# Fitting a nanobody to VacJ

How do you grip a surface where greasy side chains sit among charges of both signs? That is the problem posed by this site on VacJ from Lewinellaceae. Its helices display aromatic rings beside lysine and glutamate, and a neighboring loop adds more charge.

Here is the target, possibly one domain of the protein: MDIFDINRYALILTPSTALLKWAISEQPELGEDIDLDDTADLATVFLLPDFAEMEEAEDWVEAHYATLLENLLEEWIADDNLWPDRFEYSHFEKYADYTLSNIVIDTVDASYDEEESD

And here is our starting nanobody: QVQLVETGGGLVQPGGSLRLSCTASGFRIQFYNMHWVRQAPGKGLEWLSGIEFFDDEAFYADSVKGRFTISRDNAKNTLYLQMNSLQPDDTAVYFCAKSRDSDSYGELAYWGQGTQVTVSS

The predicted pose of the binder on its target:
Amino acid sequence: MDIFDINRYALILTPSTALLKWAISEQPELGEDIDLDDTADLATVFLLPDFAEMEEAEDWVEAHYATLLENLLEEWIADDNLWPDRFEYSHFEKYADYTLSNIVIDTVDASYDEEESD
Amino acid sequence: QVQLVETGGGLVQPGGSLRLSCTASGFRIQFYNMHWVRQAPGKGLEWLSGIEFFDDEAFYADSVKGRFTISRDNAKNTLYLQMNSLQPDDTAVYFCAKSRDSDSYGELAYWGQGTQVTVSS
């Protein structure tokens, strides 16, 4: 197994407790499958550009929060009539938790994809 | 369009209680700071209470603290004001109000038509 450090940031996006409680309030059967105290397996990972510094990755999140929030709401709040009419950063802050990492390792060797082998 | 409709007002004796309701349409109250204000006859507007979007924390003016309780039911899109120990000085038209944005504090952009509360023997 080869290990490749790809030059990307990873954004690990998790529904917050507030979002999960809201989702369960709209669709109570979800509560049978959700442990509000252990949400690590609910995360989505986004590969972001290679930024020079962590602050640039944080600025990227702030600039794109509406798309990130929409992604979460599409998963958790099926009836989009329940969504805010316009997204605001405070909505993202309440309903999303995130972590950024600047070391991302791809264990799959993409070189077998070989446009170069011709 | 944004619309707020207050109900639950009426005539009550001193020491009595009323529960006001404010039903919203055109937006979901879940995403905004929401408030109650009142206007006594011949007087200006008085802010009474608010509930904050981010943490659902409630705030009260000193004149009503301990007697009034703000709450909301997001599923019914309805804001409430439980008013206890009412006195003649509480006689007013009561309005609910919506903040302009989810993080706007004190900036009230939209109002209902109000509901009359009269406290009298």

Every structure and every effect on binding here comes from computation, not experiment. Numbering runs sequentially along each chain, without an antibody scheme, and all mutations are in the binder.

## R28K

We begin in CDR1, where R28 forms a salt bridge with target E26 and rests against target L82. Introducing R28K is predicted to raise binding, so we keep it.

The lysine retains L82, pairs with target D85 instead, and hydrogen-bonds to the target backbone at N81 and W83. Its shorter side chain may fit this spot better. Other contacts shift too: binder Y32 gains a hydrogen bond to target E88, while binder D101 loses its salt bridge to target R86.

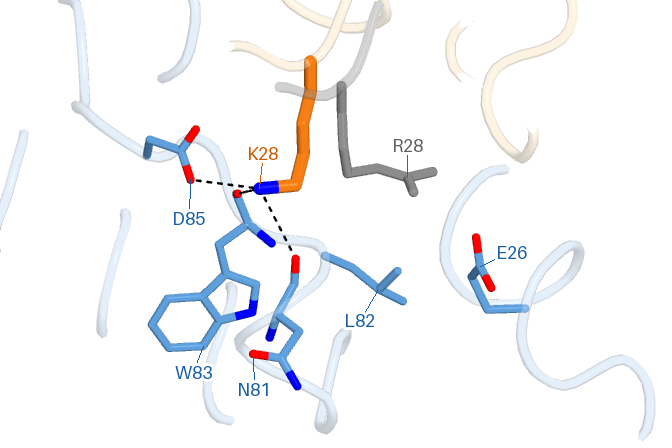
R28K with target E26, N81, L82, W83 and D85, the old side chain gray, the new one orange and target residues blue. Here and below, any dashes link polar atoms that lie close in one sampled model; the text counts only contacts that most of the models share.

## S102A

In CDR3, S102 hydrogen-bonds to target E88 and S90. The S102A variant is expected to engage VacJ about as strongly as the best design so far. Alanine preserves the backbone bond to E88, suggesting that the hydroxyl adds little. We stay with serine.

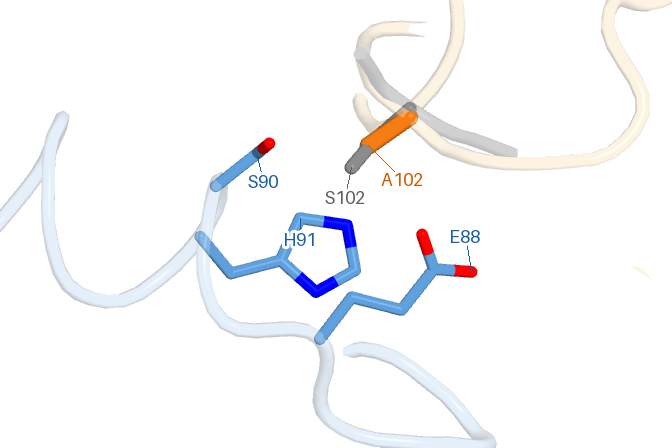
S102A with target E88, S90 and H91.

## F53H

In CDR2, F53 lies against target S90, H91, K94 and Y95. When F53H is introduced, the modelled complex is weaker. Histidine hydrogen-bonds to S90 and keeps a backbone bond to K94, but gives up the packing against H91, K94 and Y95. Binder D56 also loses its salt bridge to target K94. A smaller, more polar ring probably covers this patch less well.

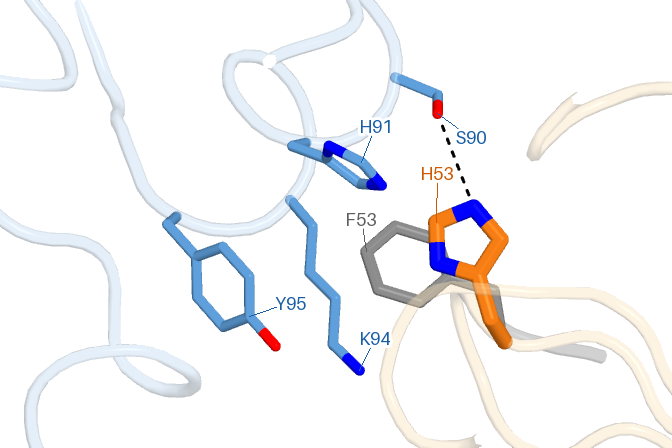
F53H with target S90, H91, K94 and Y95.

## K28V+F31L+F53Y+F54D

We have seen K28 at target D85 and F53 around target H91. Binder F31 nestles among target W22, W83, P84, H91 and Y95, while binder F54 leans on target E93 and K94. Together, these mutations are predicted to lower binding sharply. No reliable binding geometry emerges, so we cannot trace contacts or blame any one change.

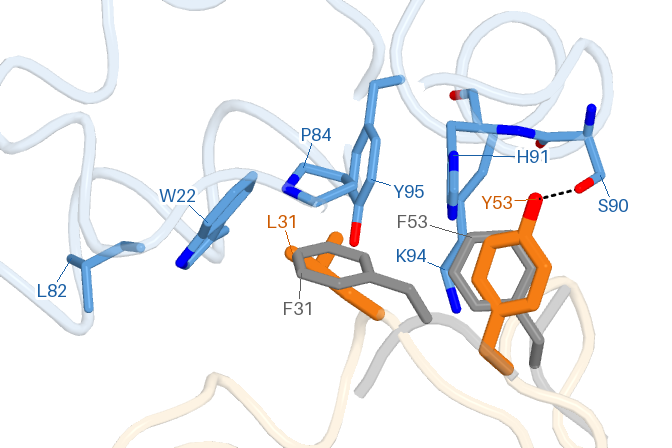
F31L+F53Y with target W22, L82, P84, S90, H91, K94 and Y95.

## G106S

G106, in CDR3, has no lasting contact with VacJ. The G106S variant is computed to bind about as strongly as the best design so far, which we retain. Serine makes no stable contact either, which may explain the tolerance.

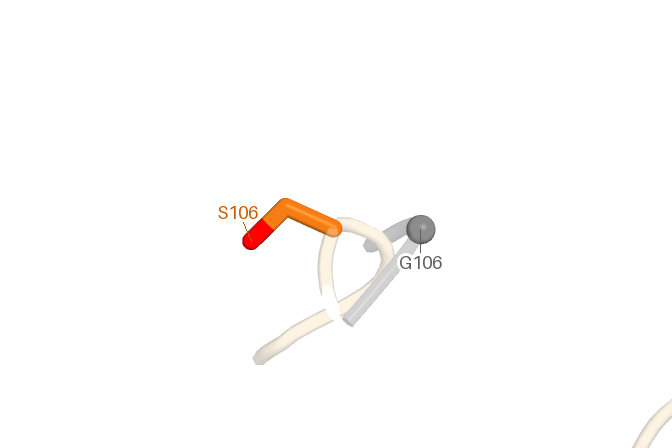
G106S, with no target residue near enough to draw.

## G26P

G26, in CDR1, only grazes target D85. With G26P, the predicted complex is essentially no different in strength. Proline grazes the same residue, and the loop seems to accept its rigidity. Glycine stays.

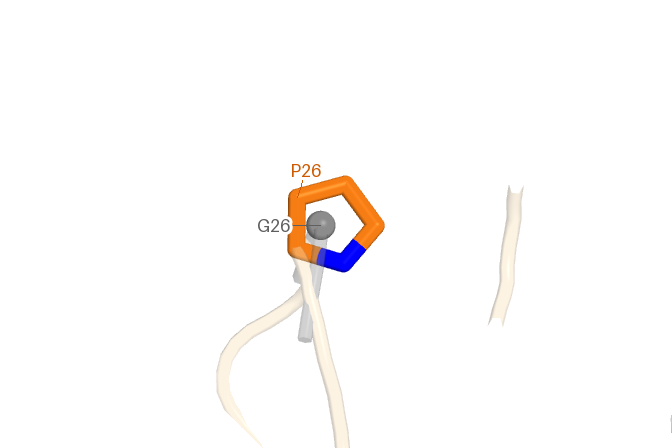
G26P, with no target residue close enough to show.

## D101N

Now consider D101 in CDR3, a negative charge close to another, target E88. Introducing D101N is predicted to lower binding greatly, and the binder can no longer be placed with confidence. You might expect removing a repulsion to help; the contacts do not explain this result.

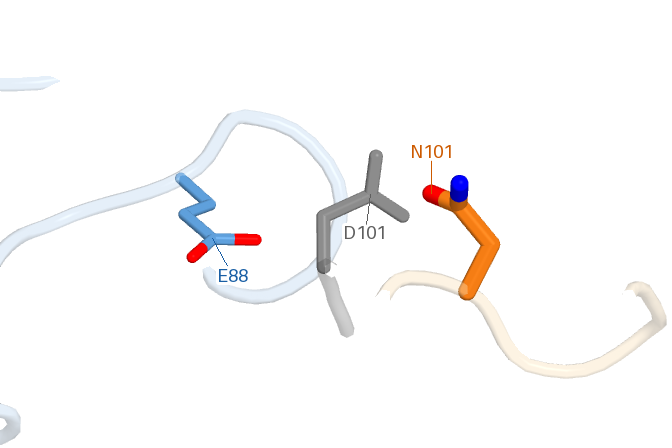
D101N laid onto the earlier design's pose, with target E88.

## M34V

M34, in CDR1, makes no persistent target contact. The M34V variant is predicted to engage VacJ more strongly than the best design so far, and we carry it forward alongside R28K. Valine makes no persistent contact either, so the effect may be indirect, perhaps through how the loop is supported.

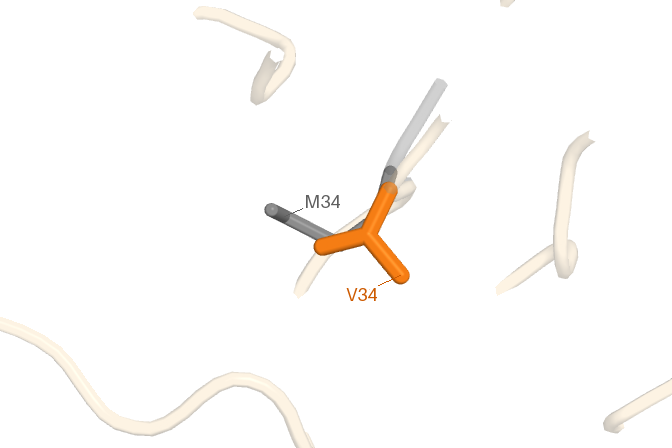
M34V, with no target residue within drawing range.

## V34M+F54I+D55E+S99P

Of these binder positions, only F54 consistently touches the target, at E93 and K94. When the set is introduced, the modelled complex is weaker. Isoleucine now meets target S90 and K94, and the others remain out of steady contact. Restoring methionine at 34 plausibly contributes, since it undoes the previous gain, but we cannot separate the remaining effects.

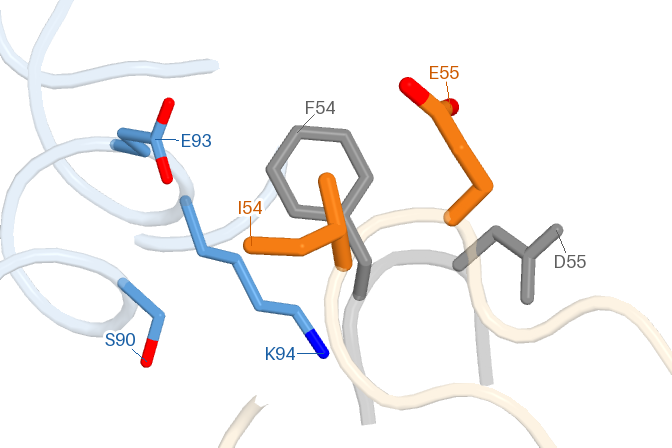
F54I+D55E with target S90, E93 and K94.

## D56A

D56, in CDR2, forms a salt bridge with target K94. Introducing D56A is predicted to lower binding by a large margin. Alanine has no stable target contact, and binder Q30 slips off target W22. The missing charge pair is the likely main cost.

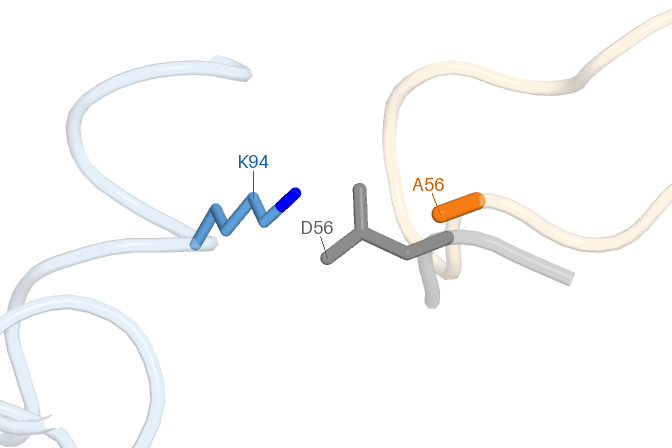
D56A with target K94.

## D56N

What if that same partner of target K94 becomes an amide? The D56N variant is expected to bind less strongly than the best design so far, though the drop is smaller than with alanine. Asparagine hydrogen-bonds to K94, and binder Q30 again loses target W22. A neutral hydrogen bond apparently replaces only part of what the charge provides.

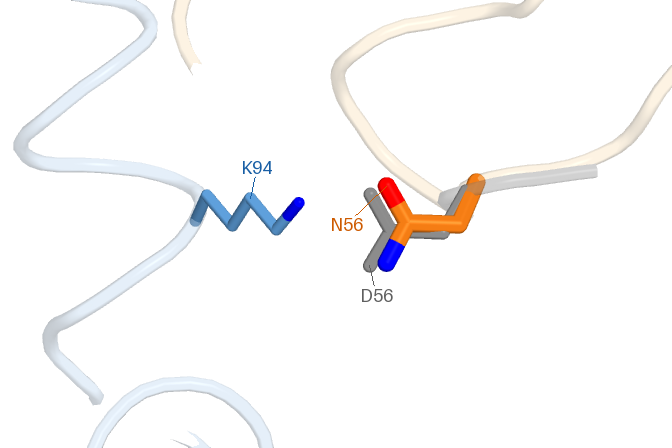
D56N with target K94.

## F54E

Back to F54, whose ring rests on target E93 and K94. With F54E, the computed complex is about as tight as before. Glutamate merely brushes K94, so the ring's packing appears dispensable. We continue with phenylalanine.

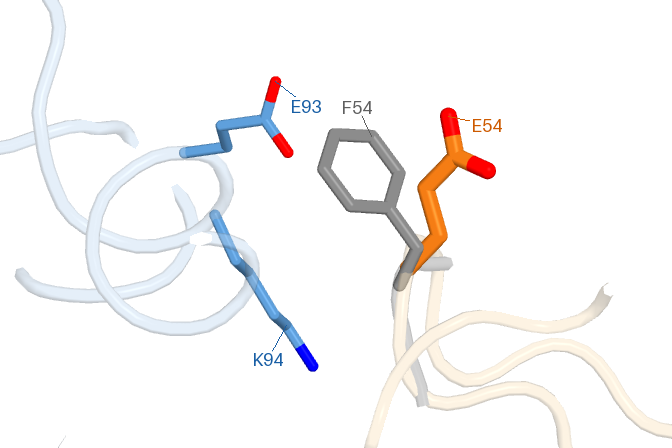
F54E with target E93 and K94.

## D101K

Here D101, the acid near target E88, becomes a base. Introducing D101K is predicted to lower binding severely, leaving no trustworthy arrangement of the complex. Taken with the asparagine result, this hints that aspartate helps shape CDR3, although the target contacts cannot establish that.

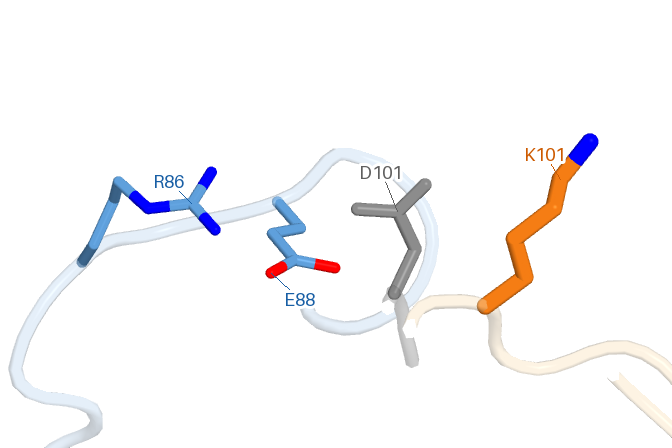
D101K laid onto the earlier design's pose, with target R86 and E88.

## K28W+Q30M+Y32I+D101Y

Going in, K28 contacts target N81, L82, W83 and D85, and Q30 touches target W22. Y32 bonds to target E88, with D101 nearby. This variant is predicted to engage VacJ far less strongly than the best design so far.

Tryptophan keeps target N81 and L82 but loses the bonds to W83 and D85. Methionine still touches W22, isoleucine lets go of E88, and the new tyrosine lies against E88. Lost polar contacts may matter, as may replacing D101, but no cause is isolated.

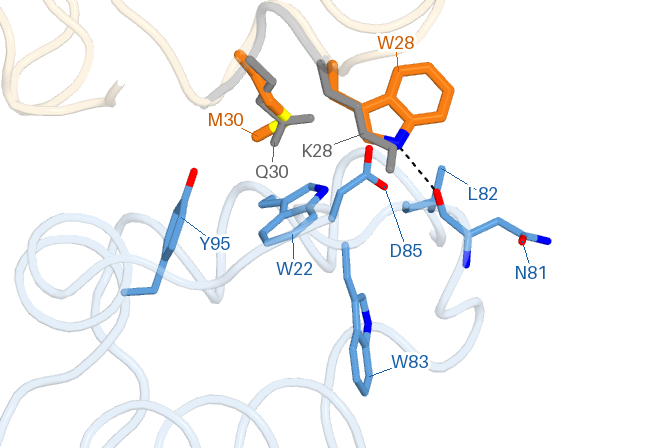
K28W+Q30M with target W22, N81, L82, W83, D85 and Y95.

## F31K+Y32D+F54W+S102R

F31 occupies the target's aromatic cluster, Y32 and S102 bond to target E88, and F54 touches target E93 and K94. When these mutations are introduced, the predicted complex is much weaker, with no dependable geometry to inspect. Burying lysine among rings or putting aspartate beside E88 could be costly, but both ideas are conjecture.

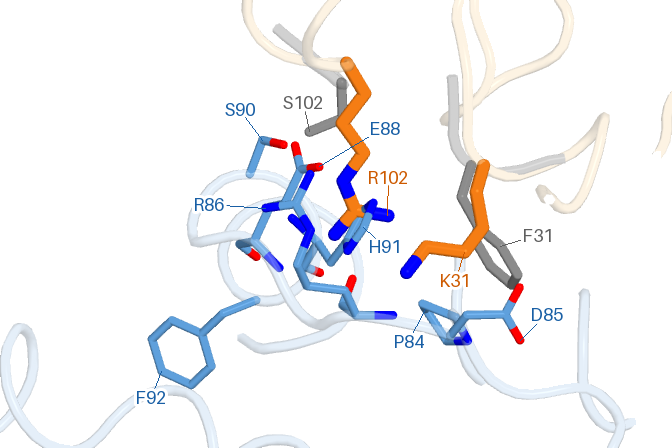
F31K+S102R laid onto the earlier design's pose, with target P84, D85, R86, E88, S90, H91 and F92.

## D55F+R100L+S102A+Y105S

D55 in CDR2 and R100 and Y105 in CDR3 lack stable target contacts, while S102 bonds to target E88 and S90. Introducing this set is predicted to raise binding, and we keep it.

Alanine holds the backbone bond to E88 and now touches target H91; the others still make no lasting contact. Because S102A alone was about neutral in an earlier background, the gain may come from the other mutations or from the combination.

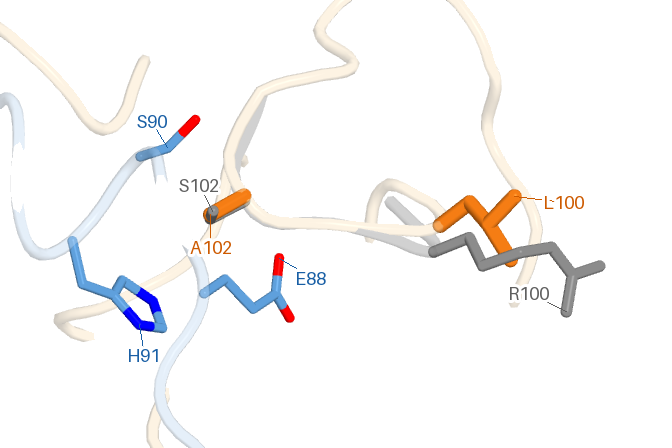
S102A+R100L with target E88, S90 and H91.

## What VacJ asks of a binder

The best design overall carries R28K+M34V+D55F+R100L+S102A+Y105S. Its interface is confidently modelled, and its predicted binding is far stronger than at the start.

Here is its sequence: QVQLVETGGGLVQPGGSLRLSCTASGFKIQFYNVHWVRQAPGKGLEWLSGIEFFFDEAFYADSVKGRFTISRDNAKNTLYLQMNSLQPDDTAVYFCAKSLDADSSGELAYWGQGTQVTVSS

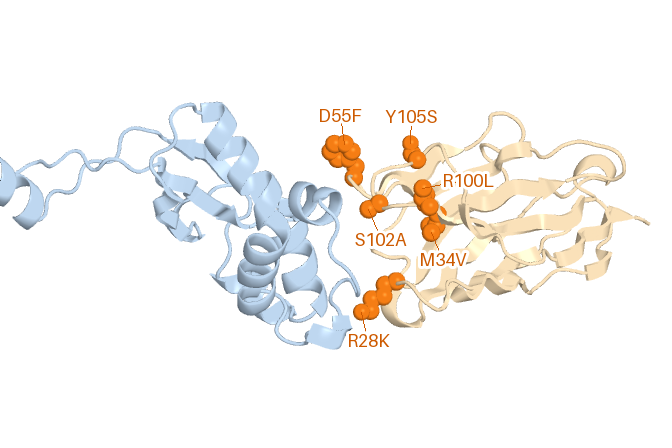
The whole final complex, with the target pale blue, the binder pale orange and side chains that differ from the start as orange spheres.

So what should you take away? The predictions favor an aromatic core flanked by matched charges. Binder F31 and F53 cover the patch around target H91 and Y95, although F31 is never changed alone. Binder K28 pairs with target D85, and binder D56 with target K94. Target E88 takes hydrogen bonds from binder Y32 and the backbone at 102, where a small side chain suffices.

The predictions also favor valine at binder position 34 and aspartate at 101, for reasons the contacts leave open, while positions 26, 54 and 106 tolerate the single changes tried. They argue against histidine at 53, against removing the charge at 56, and against replacing D101 just because its neighbor on the target is also an acid.